Interviewer: The target is the cytotoxic translational repressor of a toxin-antitoxin stability system from Verrucomicrobiota, possibly just one domain.

Target sequence: MKSVRIEATLRKKIRGKPLAQRRAIGRRIAEIQEAIGKPHLHRGLGLRKLRDEYFEVRLGLQERLVFENTSDALVFEFIGNHDEVKRFLRGR

Starting nanobody, numbered sequentially along its chain: QVQLQESGGGSVQAGGSLRLSCVASGSIFGISLMDWYRQAPGKQRELVAGISRGGSTDYGDFVKGRFTISRDNAKNTVYLQMDSLKPEDTAVYYCAAIKGLLEEDFRMYWGHGTQVTVSS

In silico complex, binder last:
Amino acid sequence: MKSVRIEATLRKKIRGKPLAQRRAIGRRIAEIQEAIGKPHLHRGLGLRKLRDEYFEVRLGLQERLVFENTSDALVFEFIGNHDEVKRFLRGR
Amino acid sequence: QVQLQESGGGSVQAGGSLRLSCVASGSIFGISLMDWYRQAPGKQRELVAGISRGGSTDYGDFVKGRFTISRDNAKNTVYLQMDSLKPEDTAVYYCAAIKGLLEEDFRMYWGHGTQVTVSS
Repeated sequence: MKSVRIEATLRKKIRGKPLAQRRAIGRRIAEIQEAIGKPHLHRGLGLRKLRDEYFEVRLGLQERLVFENTSDALVFEFIGNHDEVKRFLRGR
Repeated sequence: QVQLQESGGGSVQAGGSLRLSCVASGSIFGISLMDWYRQAPGKQRELVAGISRGGSTDYGDFVKGRFTISRDNAKNTVYLQMDSLKPEDTAVYYCAAIKGLLEEDFRMYWGHGTQVTVSS
């Protein structure tokens, strides 16, 4: 199972969210960590490949959680809506 | 670095009650959420209940008031009181802990599970 890292800017954003949302984010990260590399577990996660090794997963109706699948770790980097994710990727 | 040990599983007739316990040990500072999950053969693992460090709780939809999660901080133990048990509650029940959500290194820890069997 790959290790998980959460970038500082994302951690700061999570810290500002209501407790219910922080719980949902934590559980979703754990689900992704368990499922990566196991294609039979990908169904139902709303996992979508973006570009390069960037992926997104849905959180409720509007938000997406963005991570990079590197050789060493799953690096969670951003949370935002569709347009915000597009802008985030352009800066990468 | 975190060990979780479940206990309290067993066999009971429909309508009965069981109380599950999960003792956390090791590097437990920084655990923000303790969950109970269950998994029946051939089914996906599903959330039963969770409790945060501050005592806030949430429950899976199927619980419908039948189960209660609680904690004893002095014993580093989380409990699941299961009442009005039904045969469909038969599963292996797992304790889980989330550590590091607001830190660089995130980790989820799992216990080995305890069997709950509810006969009609």

How does it sit?

Designer: The structures and binding outcomes here are all predictions, not measurements. The binder's Asp35 forms a salt bridge with target Arg27, and its Asp58 with both Arg23 and Arg27. In CDR3, Leu101, Leu102, Phe106 and Met108 lie against the target's helices, while Glu104 and Phe106 make backbone hydrogen bonds to a target strand.

Interviewer: Take the swap E104W. Glu104 has a salt bridge to target Arg5 and a backbone bond to Ile6.

Designer: It comes out behind the starting design in the prediction, with no reliable pose. Tryptophan cannot form that salt bridge, which may explain the loss.

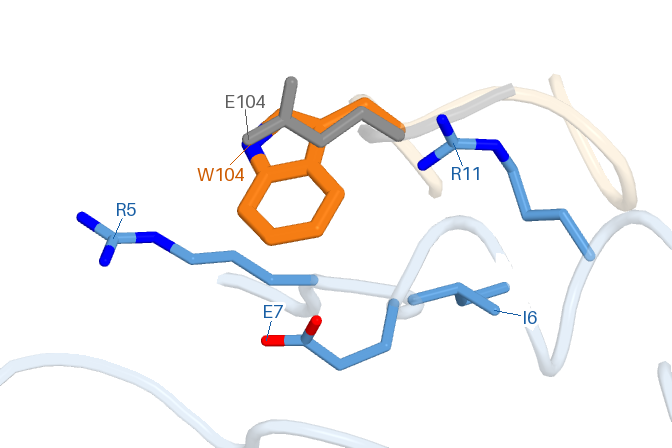
E104W near target Arg5, Ile6, Glu7 and Arg11, with the old side chain gray, the new one orange and target residues blue. Only one of the repeated predictions is pictured each time, with dashes for its possible hydrogen bonds; a bond that most other predictions lack is treated as absent in the text.

Interviewer: What about D105S? Asp105 only grazes target Val4 and Arg5.

Designer: The modelled interaction gets stronger, making this variant the incumbent, the design that subsequent swaps build on. Ser105 just brushes target Val4, so the contacts don't explain the gain.

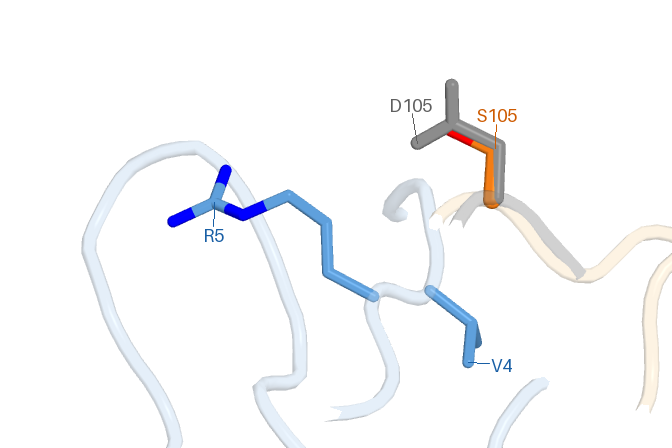
D105S beside target Val4 and Arg5.

Interviewer: D35Y changes the CDR1 aspartate paired with target Arg27.

Designer: That is computed to be highly unfavorable, and no dependable pose emerges. Tyrosine removes the negative charge and adds a ring, probably both breaking the salt bridge and crowding the arginine.

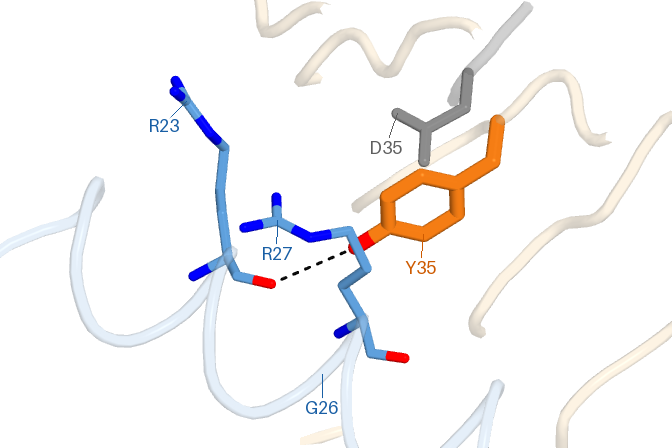
D35Y with target Arg23, Gly26 and Arg27.

Interviewer: And L102I? Leu102 rests against target Ile14 and Arg15, with a backbone hydrogen bond to the latter.

Designer: It scores far below the incumbent, and its placement is uncertain. Isoleucine is just as hydrophobic but branches closer to the backbone, so shape seems to matter here.

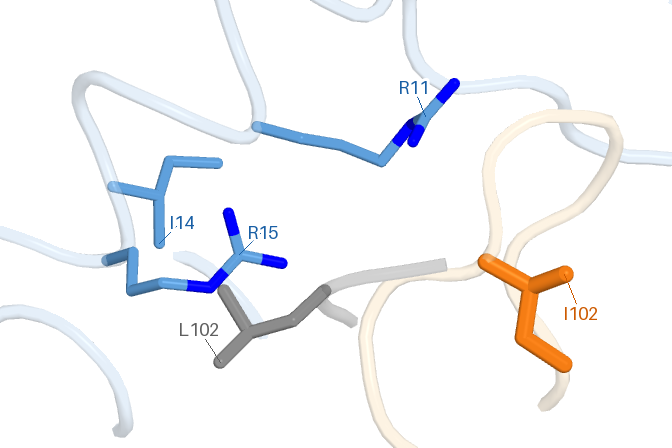
L102I laid onto the earlier design's pose, with target Arg11, Ile14 and Arg15.

Interviewer: Its neighbor Leu101 contacts target Ile14, Arg22 and Gly26. How does L101F fare?

Designer: The modelled interaction gets weaker. The ring keeps those contacts and adds target Ile6 and Ile25, while binder Ser56 gains a backbone bond to target Arg23. But binder residues 104 and 106 lose their backbone bonds to the strand, and Ile98 leaves target Gly26. The extra bulk may push CDR3 out of position.

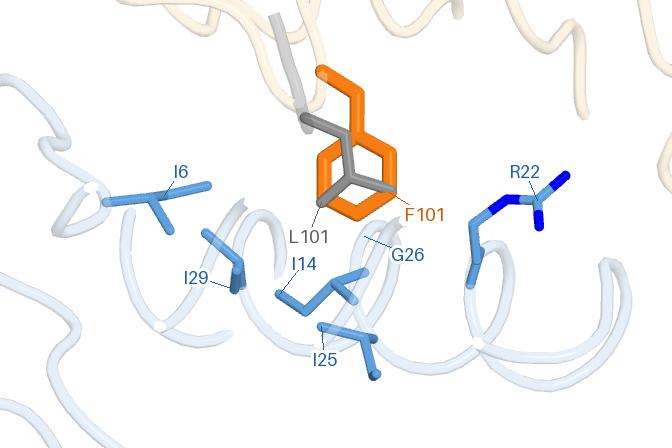
L101F among target Ile6, Ile14, Arg22, Ile25, Gly26 and Ile29.

Interviewer: In CDR2, D58G replaces the aspartate that bridges target Arg23 and Arg27.

Designer: This variant comes out far behind in the prediction, without a trustworthy pose. Glycine has no side chain to offer either arginine, so losing both salt bridges is the likely cause.

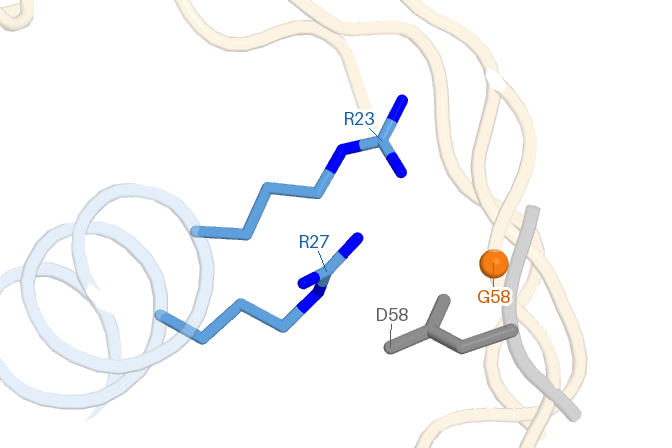
D58G facing target Arg23 and Arg27.

Interviewer: What does F106M do? Phe106 bonds to the backbone of target Val4 and nestles among Val4, Ile6, Gly26, Ile29 and Ala30.

Designer: It scores about level with the incumbent, which stays. Methionine covers the same residues, though the backbone bond goes. Among other rearrangements, binder Leu102 gains contacts as Leu101 loses some. The aromatic ring appears dispensable.

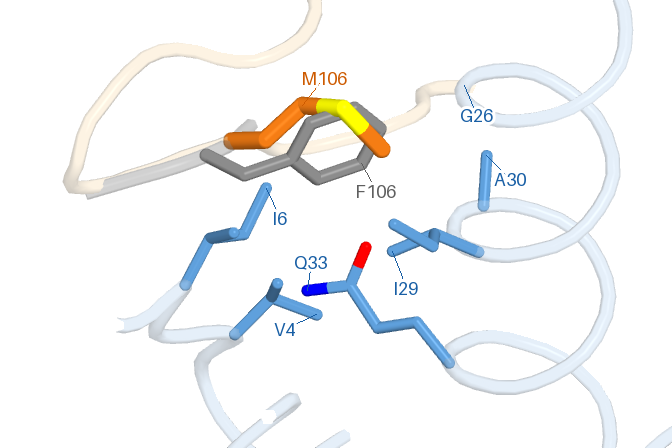
F106M among target Val4, Ile6, Gly26, Ile29, Ala30 and Gln33.

Interviewer: Consider S52F in CDR2, where serine touches target Leu19 and hydrogen-bonds to Arg23.

Designer: The swap is computed to be unfavorable, and the binder finds no convincing placement. Phenylalanine lacks the hydroxyl for that bond and may be too large beside the arginine.

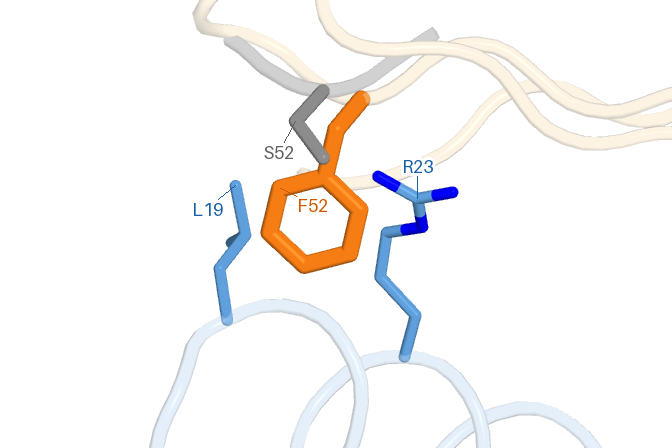
S52F next to target Leu19 and Arg23.

Interviewer: Back at Phe106, on the patch around target Val4 and Ile29, what about F106E?

Designer: The modelled interaction gets much weaker, leaving the pose unresolved. A carboxylate among those nonpolar residues would presumably give up water without finding a charged partner.

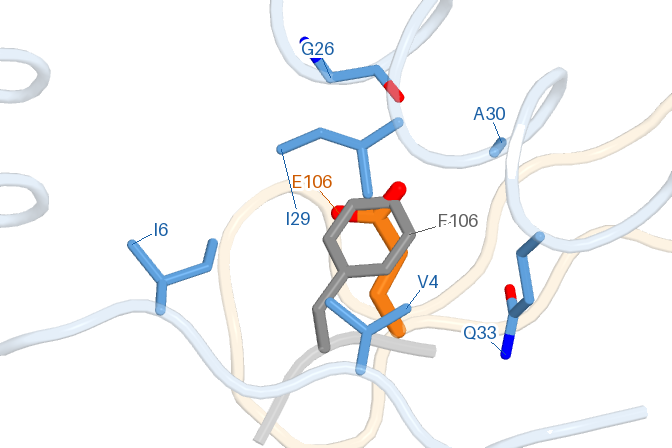
F106E with target Val4, Ile6, Gly26, Ile29, Ala30 and Gln33.

Interviewer: And F106W, replacing the same ring on the same patch?

Designer: That scores far below the incumbent and yields no reliable pose. Since methionine is tolerated, the double ring may simply exceed the space between the target's strand and helix.

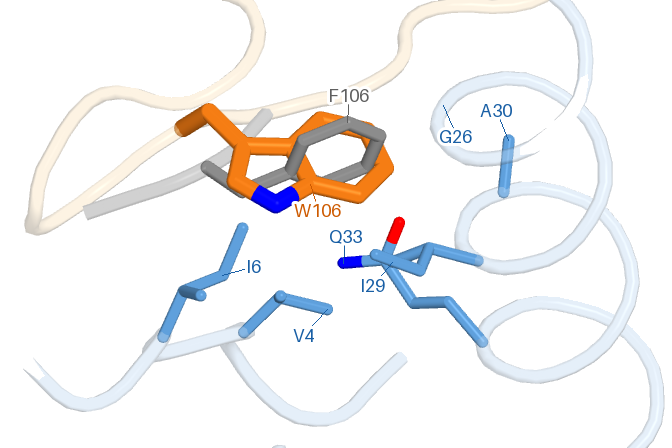
F106W with target Val4, Ile6, Gly26, Ile29, Ala30 and Gln33.

Interviewer: E103F changes a CDR3 residue that only skims target Ile6 and Arg11.

Designer: The prediction puts it far behind, with no settled pose. Such light contacts don't account for that, although the negative charge might help near this arginine-rich surface.

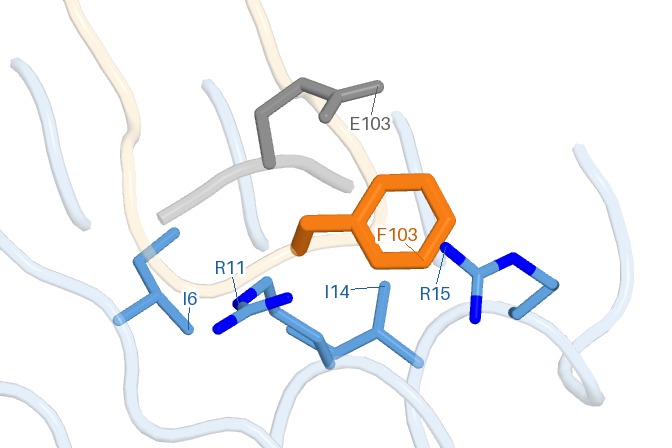
E103F laid onto the earlier design's pose, with target Ile6, Arg11, Ile14 and Arg15.

Interviewer: How about L102R, at the leucine lying against target Ile14 and Arg15?

Designer: It is computed to be very unfavorable, and the docking is uncertain. A positive charge near the target's arginines could be repelled. Taken with the isoleucine result, this suggests the site needs leucine's shape as well as its nonpolar character.

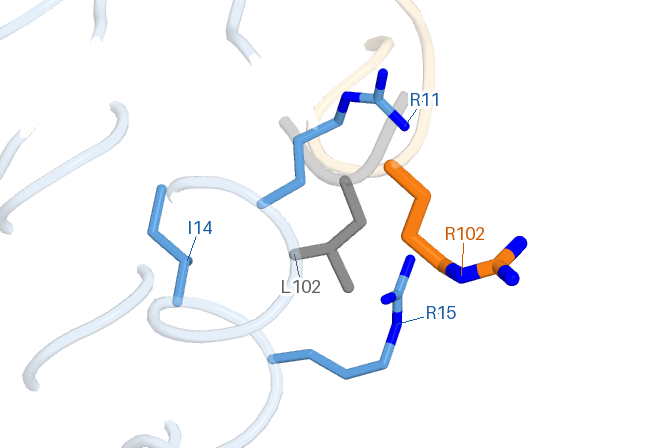
L102R laid onto the earlier design's pose, with target Arg11, Ile14 and Arg15.

Interviewer: What happens with F106T, again at the phenylalanine spanning target Val4, Ile6, Gly26, Ile29 and Ala30?

Designer: It comes out far ahead in the prediction and becomes the incumbent. Thr106 touches only target Val4, and the pose shifts. Binder Ser56 gains a backbone bond to target Arg23, Leu101 moves from target Ile14 to Arg23, and Ile98 from target Gly26 to Ala30. Binder Arg45 loses a salt bridge with target Glu34. My inference is that a small, neutral side chain lets the binder settle differently, whereas methionine preserves the old fit.

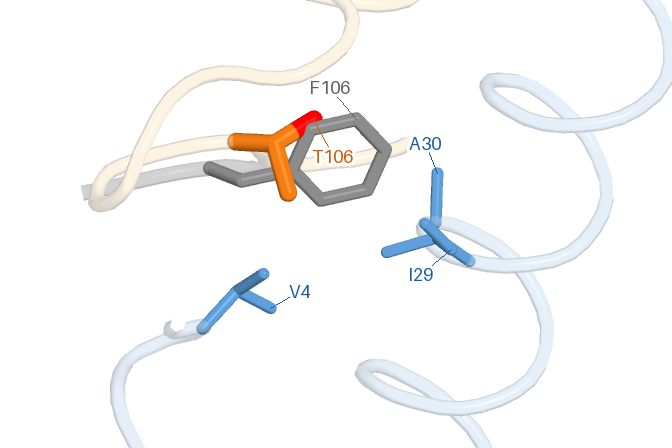
F106T with target Val4, Ile29 and Ala30, the old binder laid onto the new pose.

Interviewer: Further along CDR3, Met108 lies on target Ala30 and Glu31. What of M108I?

Designer: This variant scores above the incumbent and replaces it. Ile108 keeps both contacts and adds target Glu34, while binder Glu104 now touches target Ser3. The stiffer, branched side chain may sit more snugly on the helix.

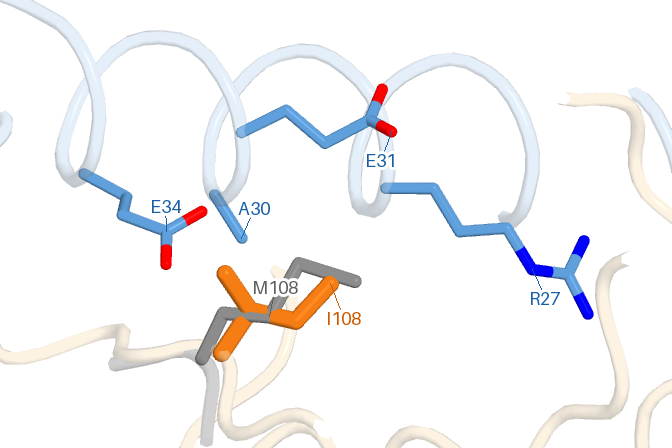
M108I with target Arg27, Ala30, Glu31 and Glu34.

Interviewer: T57A alters a CDR2 threonine that scarcely reaches target Arg23.

Designer: The modelled interaction is essentially unchanged, so the swap isn't kept. Alanine is equally peripheral, though binder Glu104 loses its contact with target Ser3. This side chain seems to contribute little.

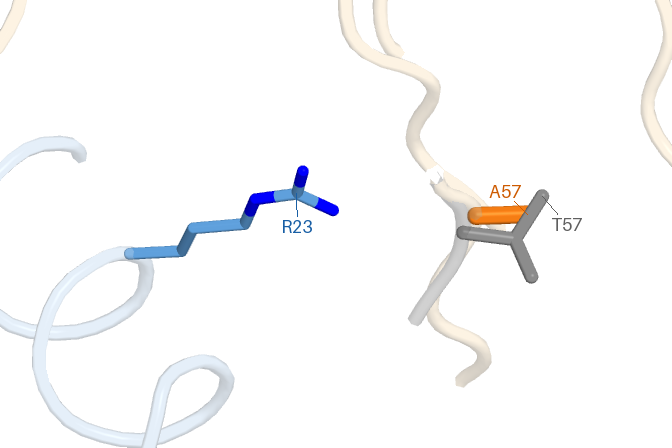
T57A near target Arg23.

Interviewer: And S105N? Ser105 now has no consistent contact with the target.

Designer: It comes out roughly even in the prediction, and serine stays. Asparagine only brushes target Ser3, apparently too lightly to matter.

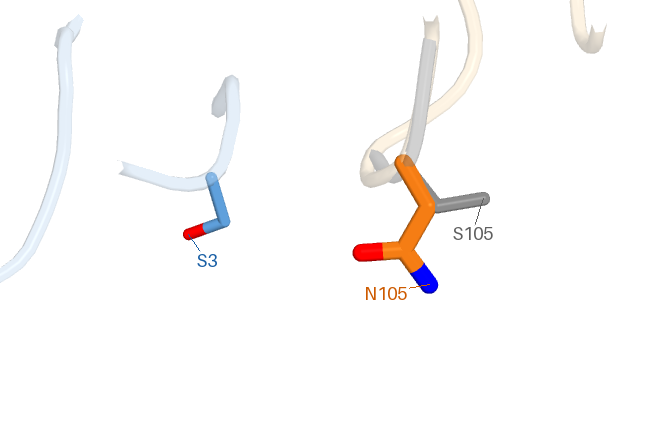
S105N near target Ser3.

Interviewer: D35E lengthens the aspartate that lies against target Arg27 and forms a salt bridge with it.

Designer: The modelled interaction gets far weaker, with no credible pose. The charge is retained, so the extra carbon probably misplaces it. Both glutamate and tyrosine are longer than aspartate, suggesting tight spacing.

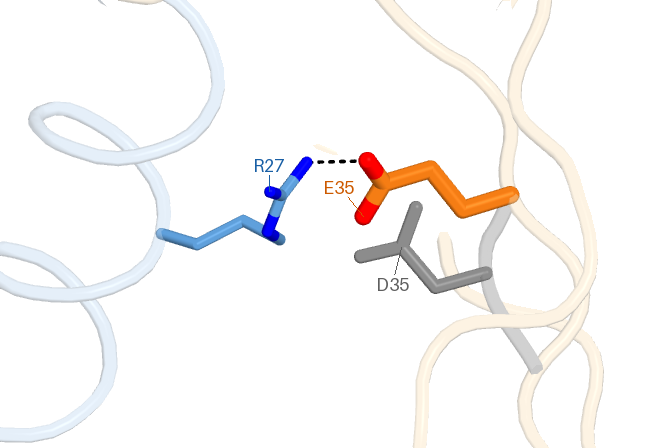
D35E beside target Arg27.

Interviewer: What about G50L, at a CDR2 glycine in faint contact with target Arg27?

Designer: It scores far below the incumbent, and no clear pose forms. Glycine may leave the room that target Arg27 needs to reach the binder's aspartates, room that leucine would fill.

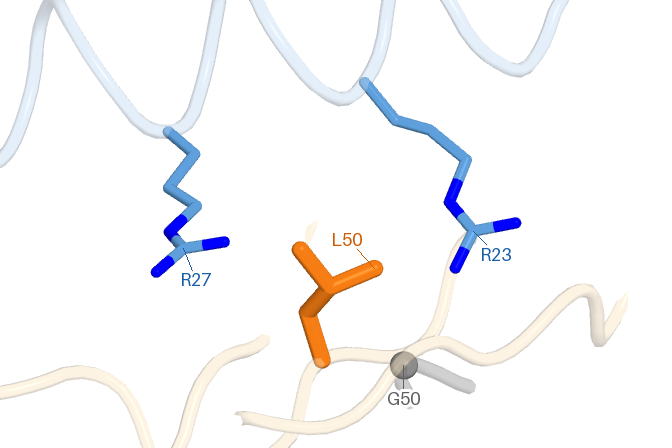
G50L with target Arg23 and Arg27.

Interviewer: Which design is best overall?

Designer: The one carrying D105S+F106T+M108I, which comes out far ahead of the start in the prediction, with a confidently modelled interface.

Its sequence: QVQLQESGGGSVQAGGSLRLSCVASGSIFGISLMDWYRQAPGKQRELVAGISRGGSTDYGDFVKGRFTISRDNAKNTVYLQMDSLKPEDTAVYYCAAIKGLLEESTRIYWGHGTQVTVSS

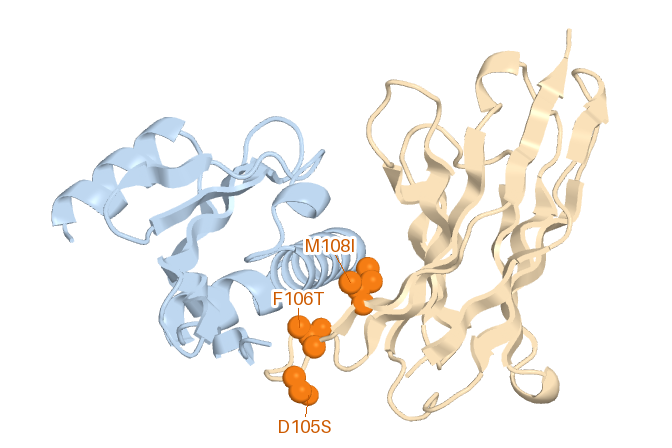
The whole final complex, target pale blue and binder pale orange, with side chains that differ from the start as orange spheres.

Interviewer: So what does this target want from a binder?

Designer: The predictions favor a close polar fit around target Arg23 and Arg27: aspartates at binder positions 35 and 58, serine at 52, and glycine leaving space at 50. In CDR3 they favor leucines at 101 and 102, which end up around target Gly26, and glutamates at 103 and 104, the latter finally pairing its backbone with target Val4. They prefer small, neutral threonine at 106 and isoleucine at 108, against target Ala30, Glu31 and Glu34. Serine or asparagine suits 105, and 57 accepts alanine.

They disfavor removing either aspartate, lengthening the one at 35, replacing Leu102 with isoleucine or arginine, and putting glutamate at 106. They also argue against added bulk, since every aromatic swap tried scores below the design it comes from.